Researcher: The target is a DUF3291 domain-containing protein from Bacteroidota: MIISTTELRVKDLLQLPLFFRLSKASVEQARRAPGNLQVSVRGTLLSGMTLTAWKDEASMMAYRNSGAHAEAMRNLKKVTRRYRTIWYEADGIPNWKEARQKLLQKPFREF

The starting nanobody, numbered sequentially along its chain, is: QVQLQESGGGLVQPGGSLRLSCAASGTTISSNSMGWYRQAPGKERELVASITNDGRTYYAESVEGRFTISRDNVKNTLYLQMNSLKPEDTAMYYCRDFNANSWGQGTQVTVSS

Predicted structure:
């Protein structure tokens, strides 16, 4: 099983409408994607975390490289102040504390 | 201690039906993502159906339209209804709790004429 966890902060208040549209479309795509086992989202107005669980790496990569998620990645610099992500093989779906501890291994990318 | 116990496997003719059950203890399946896997002899274990904590379902292409995953949160039990069974569905079937990282012992399903 593959776990993908992302943390990000919105660039500013002017980008909120586009950020939310892209994020909503990406979450909806993940929920319908073949091989998705869970989608969890938390956060505040300007900050968020996403956790997705996948049966295998192929299922996760098919999601990441297509559709609304691919569009969101093309707009990352425009709508995002900082961003970090990790994906890894796991035997179970982590809770938010465990997921955040994995993210601490990765530096933020600043824009 | 998390325990998952499958039941309901057996020998069935092609076109027949079986309902698998997975009784859970030490975990609350209503809060968890759950799945059914199968393993045929000489093959890797594969995911055939899953249900998320919020009730969304996934099915492998080979079982889509024939199998239905469900759960009874009062009985803390996961189900797999298997209809229109084929010889290719012959396998050991395993229940999994993805959040507790737990597996059942398995139940054998054999589809033979």
């Amino acid at each position: 099983m593959i776990i993908s966890t992302t943390e990000l902060r919105v660039k500013d208040l002017l980008q909120l409408p586009l950020f939310f549209r892209l994020s909503k479309a990406s979450v909806e795509q993940a929920r319908r994607a073949p091989g998705n086992l869970q989608v969890s989202v938390r956060g505040t107005l300007l900050s968020g975390m996403t956790l997705t669980a996948w049966k295998d790496e192929a299922s996760m990569m098919a999601y990441r490289n297509s559709g609304a998620h691919a569009e969101a990645m093309r707009n990352l610099k425009k709508v995002t102040r900082r961003y970090r992500t990790i994906w890894y093989e796991a035997d179970g779906i982590p809770n938010w504390k465990e997921a955040r501890q994995k993210l601490l291994q990765k530096p933020f990318r600043e824009f | 201690q998390v325990q998952l116990q499958e039941s309901g496997g057996g020998l069935v003719q092609p076109g027949g039906s079986l309902r698998l059950s997975c009784a859970a203890s030490g975990t609350t399946i209503s809060s968890n993502s759950m799945g059914w896997y199968r393993q045929a002899p000489g093959k890797e274990r594969e995911l055939v159906a899953s249900i998320t904590n919020d009730g969304r379902t996934y099915y492998a292409e080979s079982v889509e339209g024939r199998f239905t995953i469900s759960r009874d949160n009062v009985k803390n039990t996961l189900y797999l209804q298997m209809n229109s069974l084929k010889p290719e569905d012959t396998a050991m079937y395993y229940c999994r709790d993805f959040n507790a990282n737990s597996w059942g012992q398995g139940t054998q399903v054999t589809v033979s004429s």

Modeller: All structures and outcomes here are computed predictions, with no binding measurements behind them.

Researcher: What does S33L do in the binder's CDR1?

Modeller: It is predicted to be harmful. S33 hydrogen-bonds to the target's Q38 and the backbone of L37, both in a strand. Leucine's side chain cannot make such bonds, which may be why the mutant has no reliable placement.

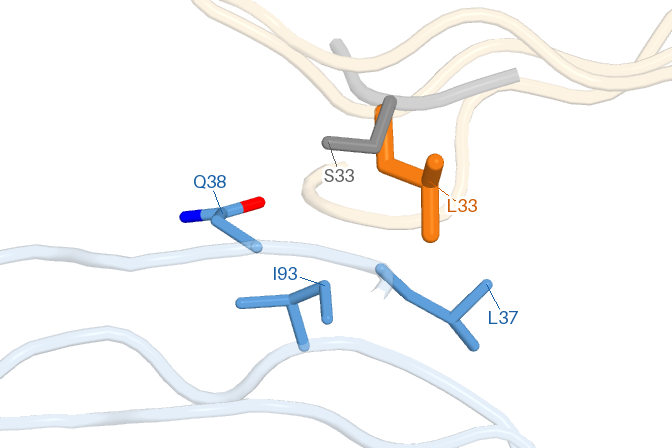
S33L beside target L37, Q38 and I93, with the old side chain gray, the new one orange and target residues blue. Dashes in these pictures mark polar contacts in a single prediction; only those that persist from model to model count as bonds in the text.

Researcher: What about N53D, in CDR2?

Modeller: That ranks far worse than the starting design. N53 only grazes the target's Q38, yet with aspartate the model cannot settle on a complex. The shape is similar, so the added charge or lost amide may matter.

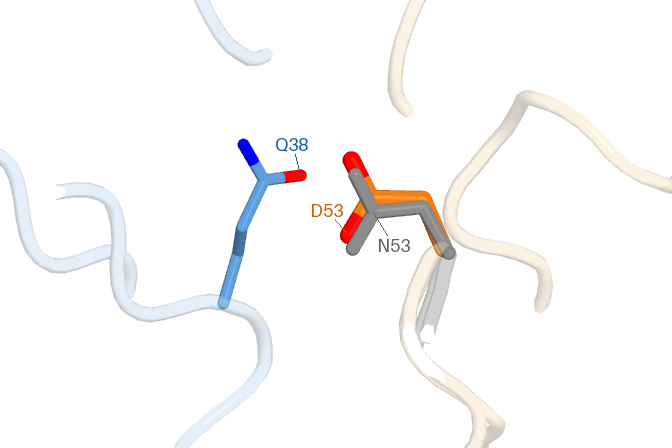
N53D overlaid on the earlier pose, near target Q38.

Researcher: And N53P?

Modeller: Proline is also predicted to be very harmful, leaving the binding position uncertain. It removes the backbone NH and restricts the chain, so it could distort CDR2.

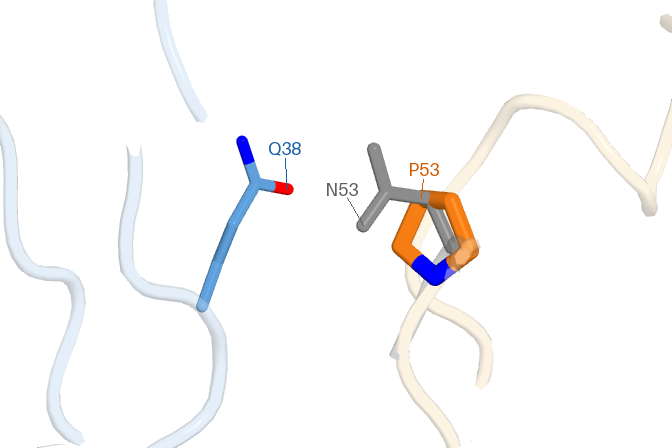
N53P overlaid on the earlier pose, near target Q38.

Researcher: How does N53L fare?

Modeller: It is predicted to bind much more weakly, again without a dependable pose. The faint contact with target Q38 does not explain why acidic, cyclic and hydrophobic replacements all fare badly. Asparagine may help hold the loop's shape.

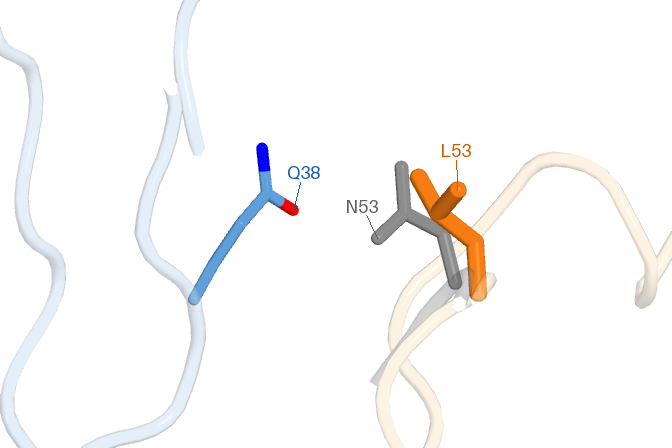
N53L overlaid on the earlier pose, near target Q38.

Researcher: What happens with R96K, in CDR3?

Modeller: This mutant ranks far better and becomes the best design so far. Arginine and lysine both hydrogen-bond to the backbone of the target's loop residue D91, so the contacts do not account for the gain. Perhaps the slimmer lysine fits more easily while keeping the positive charge.

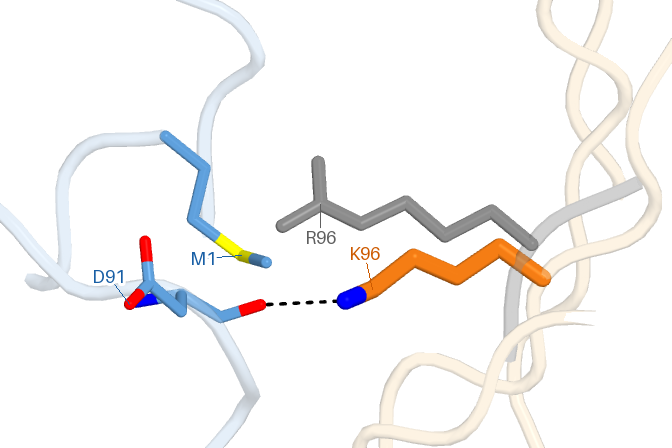
R96K with target M1 and D91.

Researcher: And adding R56F, in CDR2?

Modeller: It is predicted to be helpful, and it is carried forward with R96K. The binder's R56 hydrogen-bonds to the backbone of target R31 and rests against that residue, putting positive charges close together. Phenylalanine gives up the bond but lies against both R31 and R32 in the target's helix. Relief from repulsion and an aromatic surface for the arginines probably outweigh the loss.

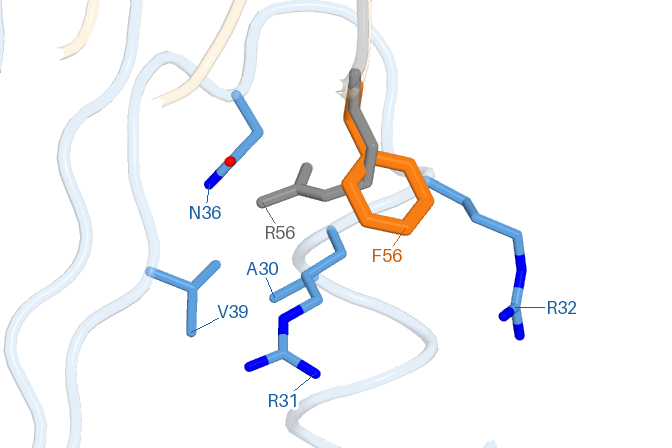
R56F with target A30, R31, R32, N36 and V39.

Researcher: What does D54N do in the same loop?

Modeller: It ranks far worse than the best design so far. D54 forms a salt bridge with target R31, whereas the asparagine mutant finds no convincing pose. The side chains are nearly the same size, which points to the negative charge as the important feature.

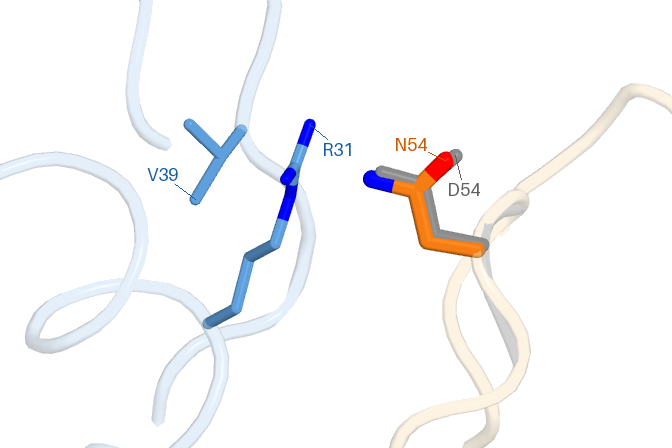
D54N overlaid on the earlier pose, near target R31 and V39.

Researcher: How about S31T, in the binder's CDR1?

Modeller: It is predicted to be harmless, ranking about the same, so serine stays. Neither residue touches the target consistently, and the extra methyl group seems to matter little.

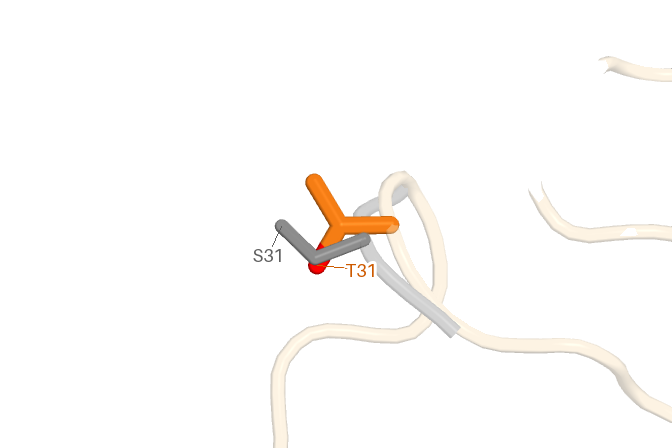
S31T, with no target residue close enough to be drawn.

Researcher: And S50G, in CDR2?

Modeller: The mutant is predicted to bind much more weakly. S50 just brushes the target's N36 and L37, and with glycine the placement becomes unreliable. Such light contact hardly explains that, though glycine's flexibility might loosen the base of CDR2.

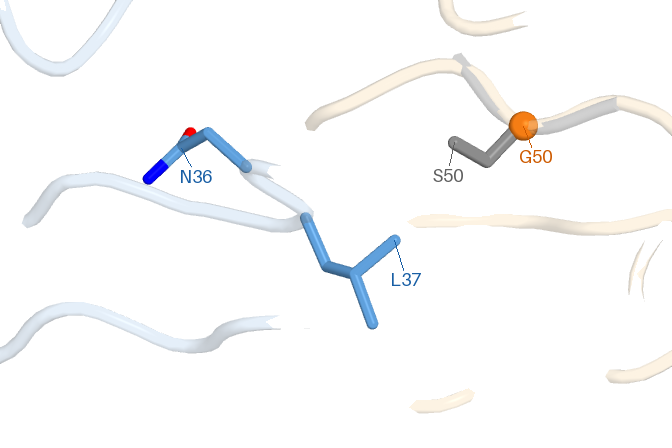
S50G overlaid on the earlier pose, near target N36 and L37.

Researcher: What comes of T52I, also in CDR2?

Modeller: It ranks far worse. T52 sits against target L37, and isoleucine reaches R31 and Q38 as well. The wider contact brings no benefit, possibly because a larger, nonpolar side chain crowds these polar residues, or because threonine's hydroxyl supports the loop.

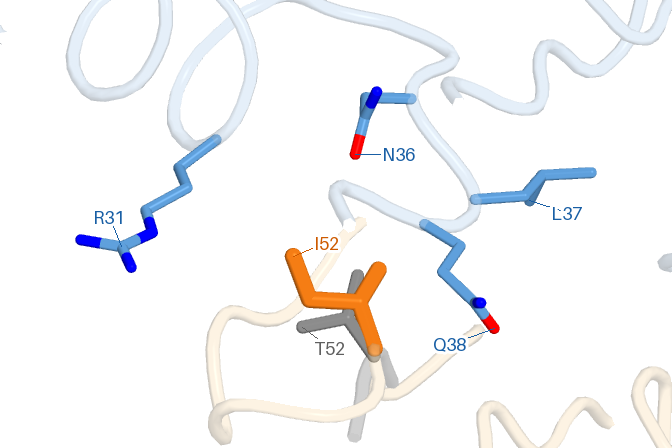
T52I with target R31, N36, L37 and Q38.

Researcher: What about F98V, in CDR3?

Modeller: The replacement is predicted to be very harmful. F98 nestles against the target's M1, L37 and I93, and its backbone hydrogen-bonds to that of I93. With valine no trustworthy complex emerges, plausibly because it is too short to cover this hydrophobic patch.

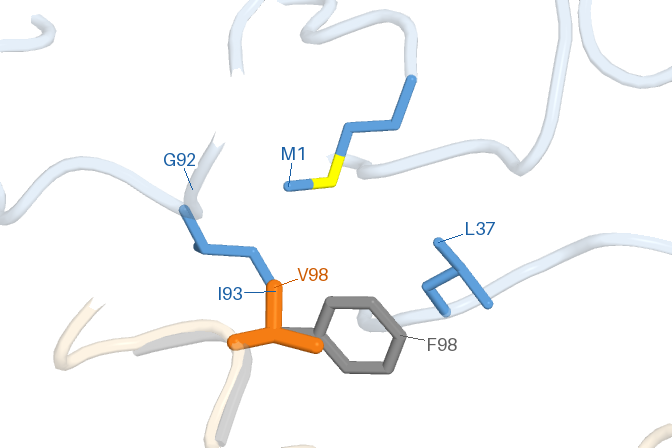
F98V overlaid on the earlier pose, near target M1, L37, G92 and I93.

Researcher: How does D54E compare?

Modeller: It is predicted to bind more tightly, so it joins R96K and R56F in the best design so far. Glutamate keeps the salt bridge to target R31 and also lies against that residue, presumably through its extra methylene. Together with D54N, this suggests that the charge is needed and a longer reach helps.

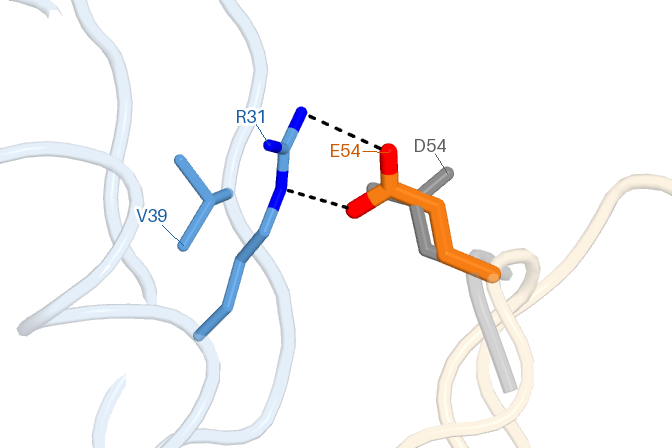
D54E with target R31 and V39.

Researcher: And N101L, in CDR3?

Modeller: That mutant ranks far worse. N101 touches the target's D91 and G92, while leucine retains only D91. A polar amide probably suits this acidic stretch of loop better than a hydrocarbon does.

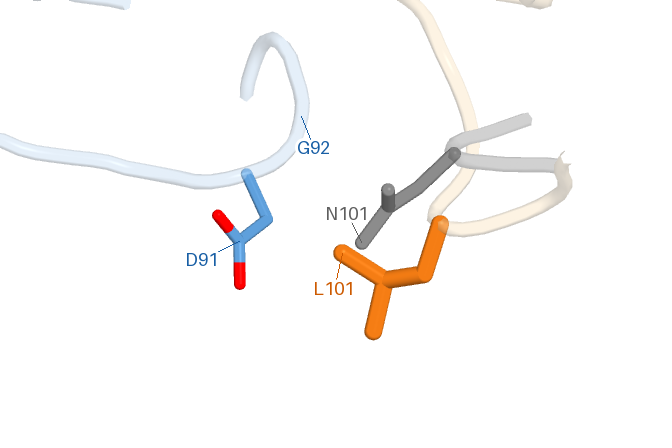
N101L with target D91 and G92.

Researcher: What is the effect of F98P?

Modeller: It is predicted to be very harmful, and the pose becomes uncertain. Proline lacks both the aromatic ring that meets target M1, L37 and I93 and a backbone NH. It may therefore spoil the packing as well as the backbone pairing with I93.

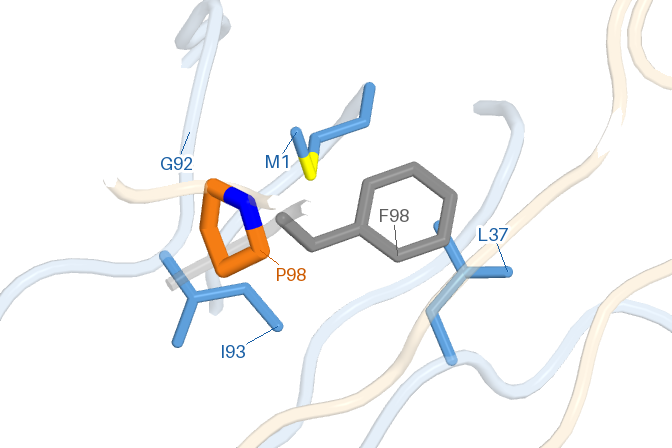
F98P overlaid on the earlier pose, near target M1, L37, G92 and I93.

Researcher: And F56P?

Modeller: It ranks worse. Where phenylalanine covers target R31 and R32, proline only skims R31. Removing the original positive charge seems to be only part of the story, with the broad ring contributing too, although proline could also bend the loop.

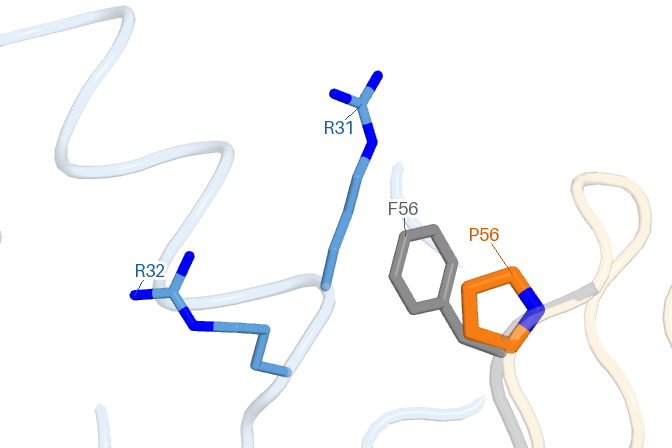
F56P with target R31 and R32.

Researcher: What does F98R do?

Modeller: It is predicted to bind much more weakly, and in a different pose. Arginine forms salt bridges with the target's D91 and E98, hydrogen-bonds to the backbone of G92, and touches G92 and I93. Phenylalanine's contacts with M1 and L37 are gone, as is the backbone bond to I93. The new polar contacts apparently cannot make up for that anchor.

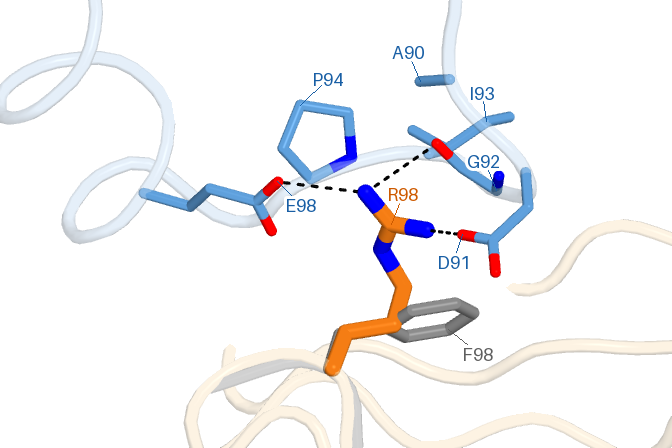
F98R with target A90, D91, G92, I93, P94 and E98, the old binder overlaid on the new pose.

Researcher: How about Y58G, in CDR2?

Modeller: This is predicted to be very harmful. Y58 rests on the target's loop residues P34, G35 and K55. Glycine removes that whole surface, a likely reason the model can no longer place the binder with confidence.

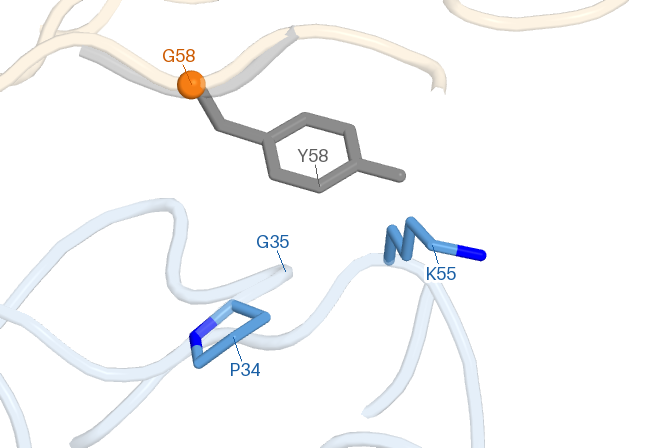
Y58G overlaid on the earlier pose, near target P34, G35 and K55.

Researcher: And F98Y?

Modeller: It ranks far worse. The pose shifts and tyrosine makes no stable contact with the target. Binder T52 also loses target L37, and binder F56 loses target R32. The only addition is a hydroxyl, so the patch around M1, L37 and I93 seems to reject extra length or polarity even on an aromatic ring.

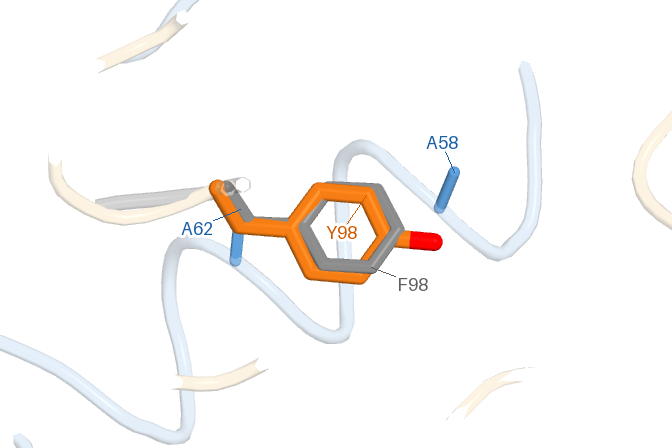
F98Y with target A58 and A62, the old binder overlaid on the new pose.

Researcher: Which design comes out best overall?

Modeller: The one carrying D54E+R56F+R96K, which ranks far better than the start and has a confidently predicted interface. Its sequence is: QVQLQESGGGLVQPGGSLRLSCAASGTTISSNSMGWYRQAPGKERELVASITNEGFTYYAESVEGRFTISRDNVKNTLYLQMNSLKPEDTAMYYCKDFNANSWGQGTQVTVSS

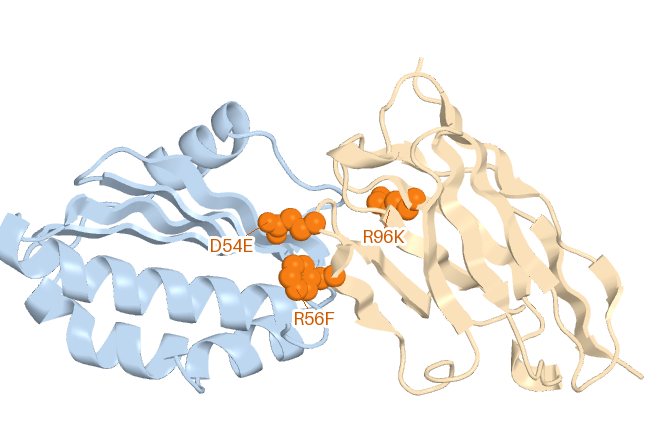
The whole final complex, with the target pale blue, the binder pale orange and the side chains that differ from the start as orange spheres.

Researcher: What does this target want from a binder?

Modeller: The predictions favor phenylalanine at binder position 98, against target M1, L37 and I93, with its backbone paired to I93. Beside it they favor lysine at 96, bonding to the backbone of target D91, and polar asparagine at 101, against D91 and G92. The target's helical R31 and R32 are best met by an acid at binder 54, preferably glutamate, and an uncharged aromatic ring at 56.

Along target L37 and Q38, the small hydroxyl-bearing binder residues S33, S50 and T52 are preferred, along with N53, despite its faint contact. Binder Y58 supplies a broad surface for target P34, G35 and K55. Binder L47 also touches K55, and binder N99 hydrogen-bonds to Q38 in the final design, though neither is varied here.

The predictions argue against larger hydrophobic side chains at binder 33 and 52, leucine at 101, glycine at 50 or 58, and replacing N53. They also disfavor a neutral amide at 54, arginine or proline at 56, and a smaller, charged or hydroxyl-bearing side chain at 98.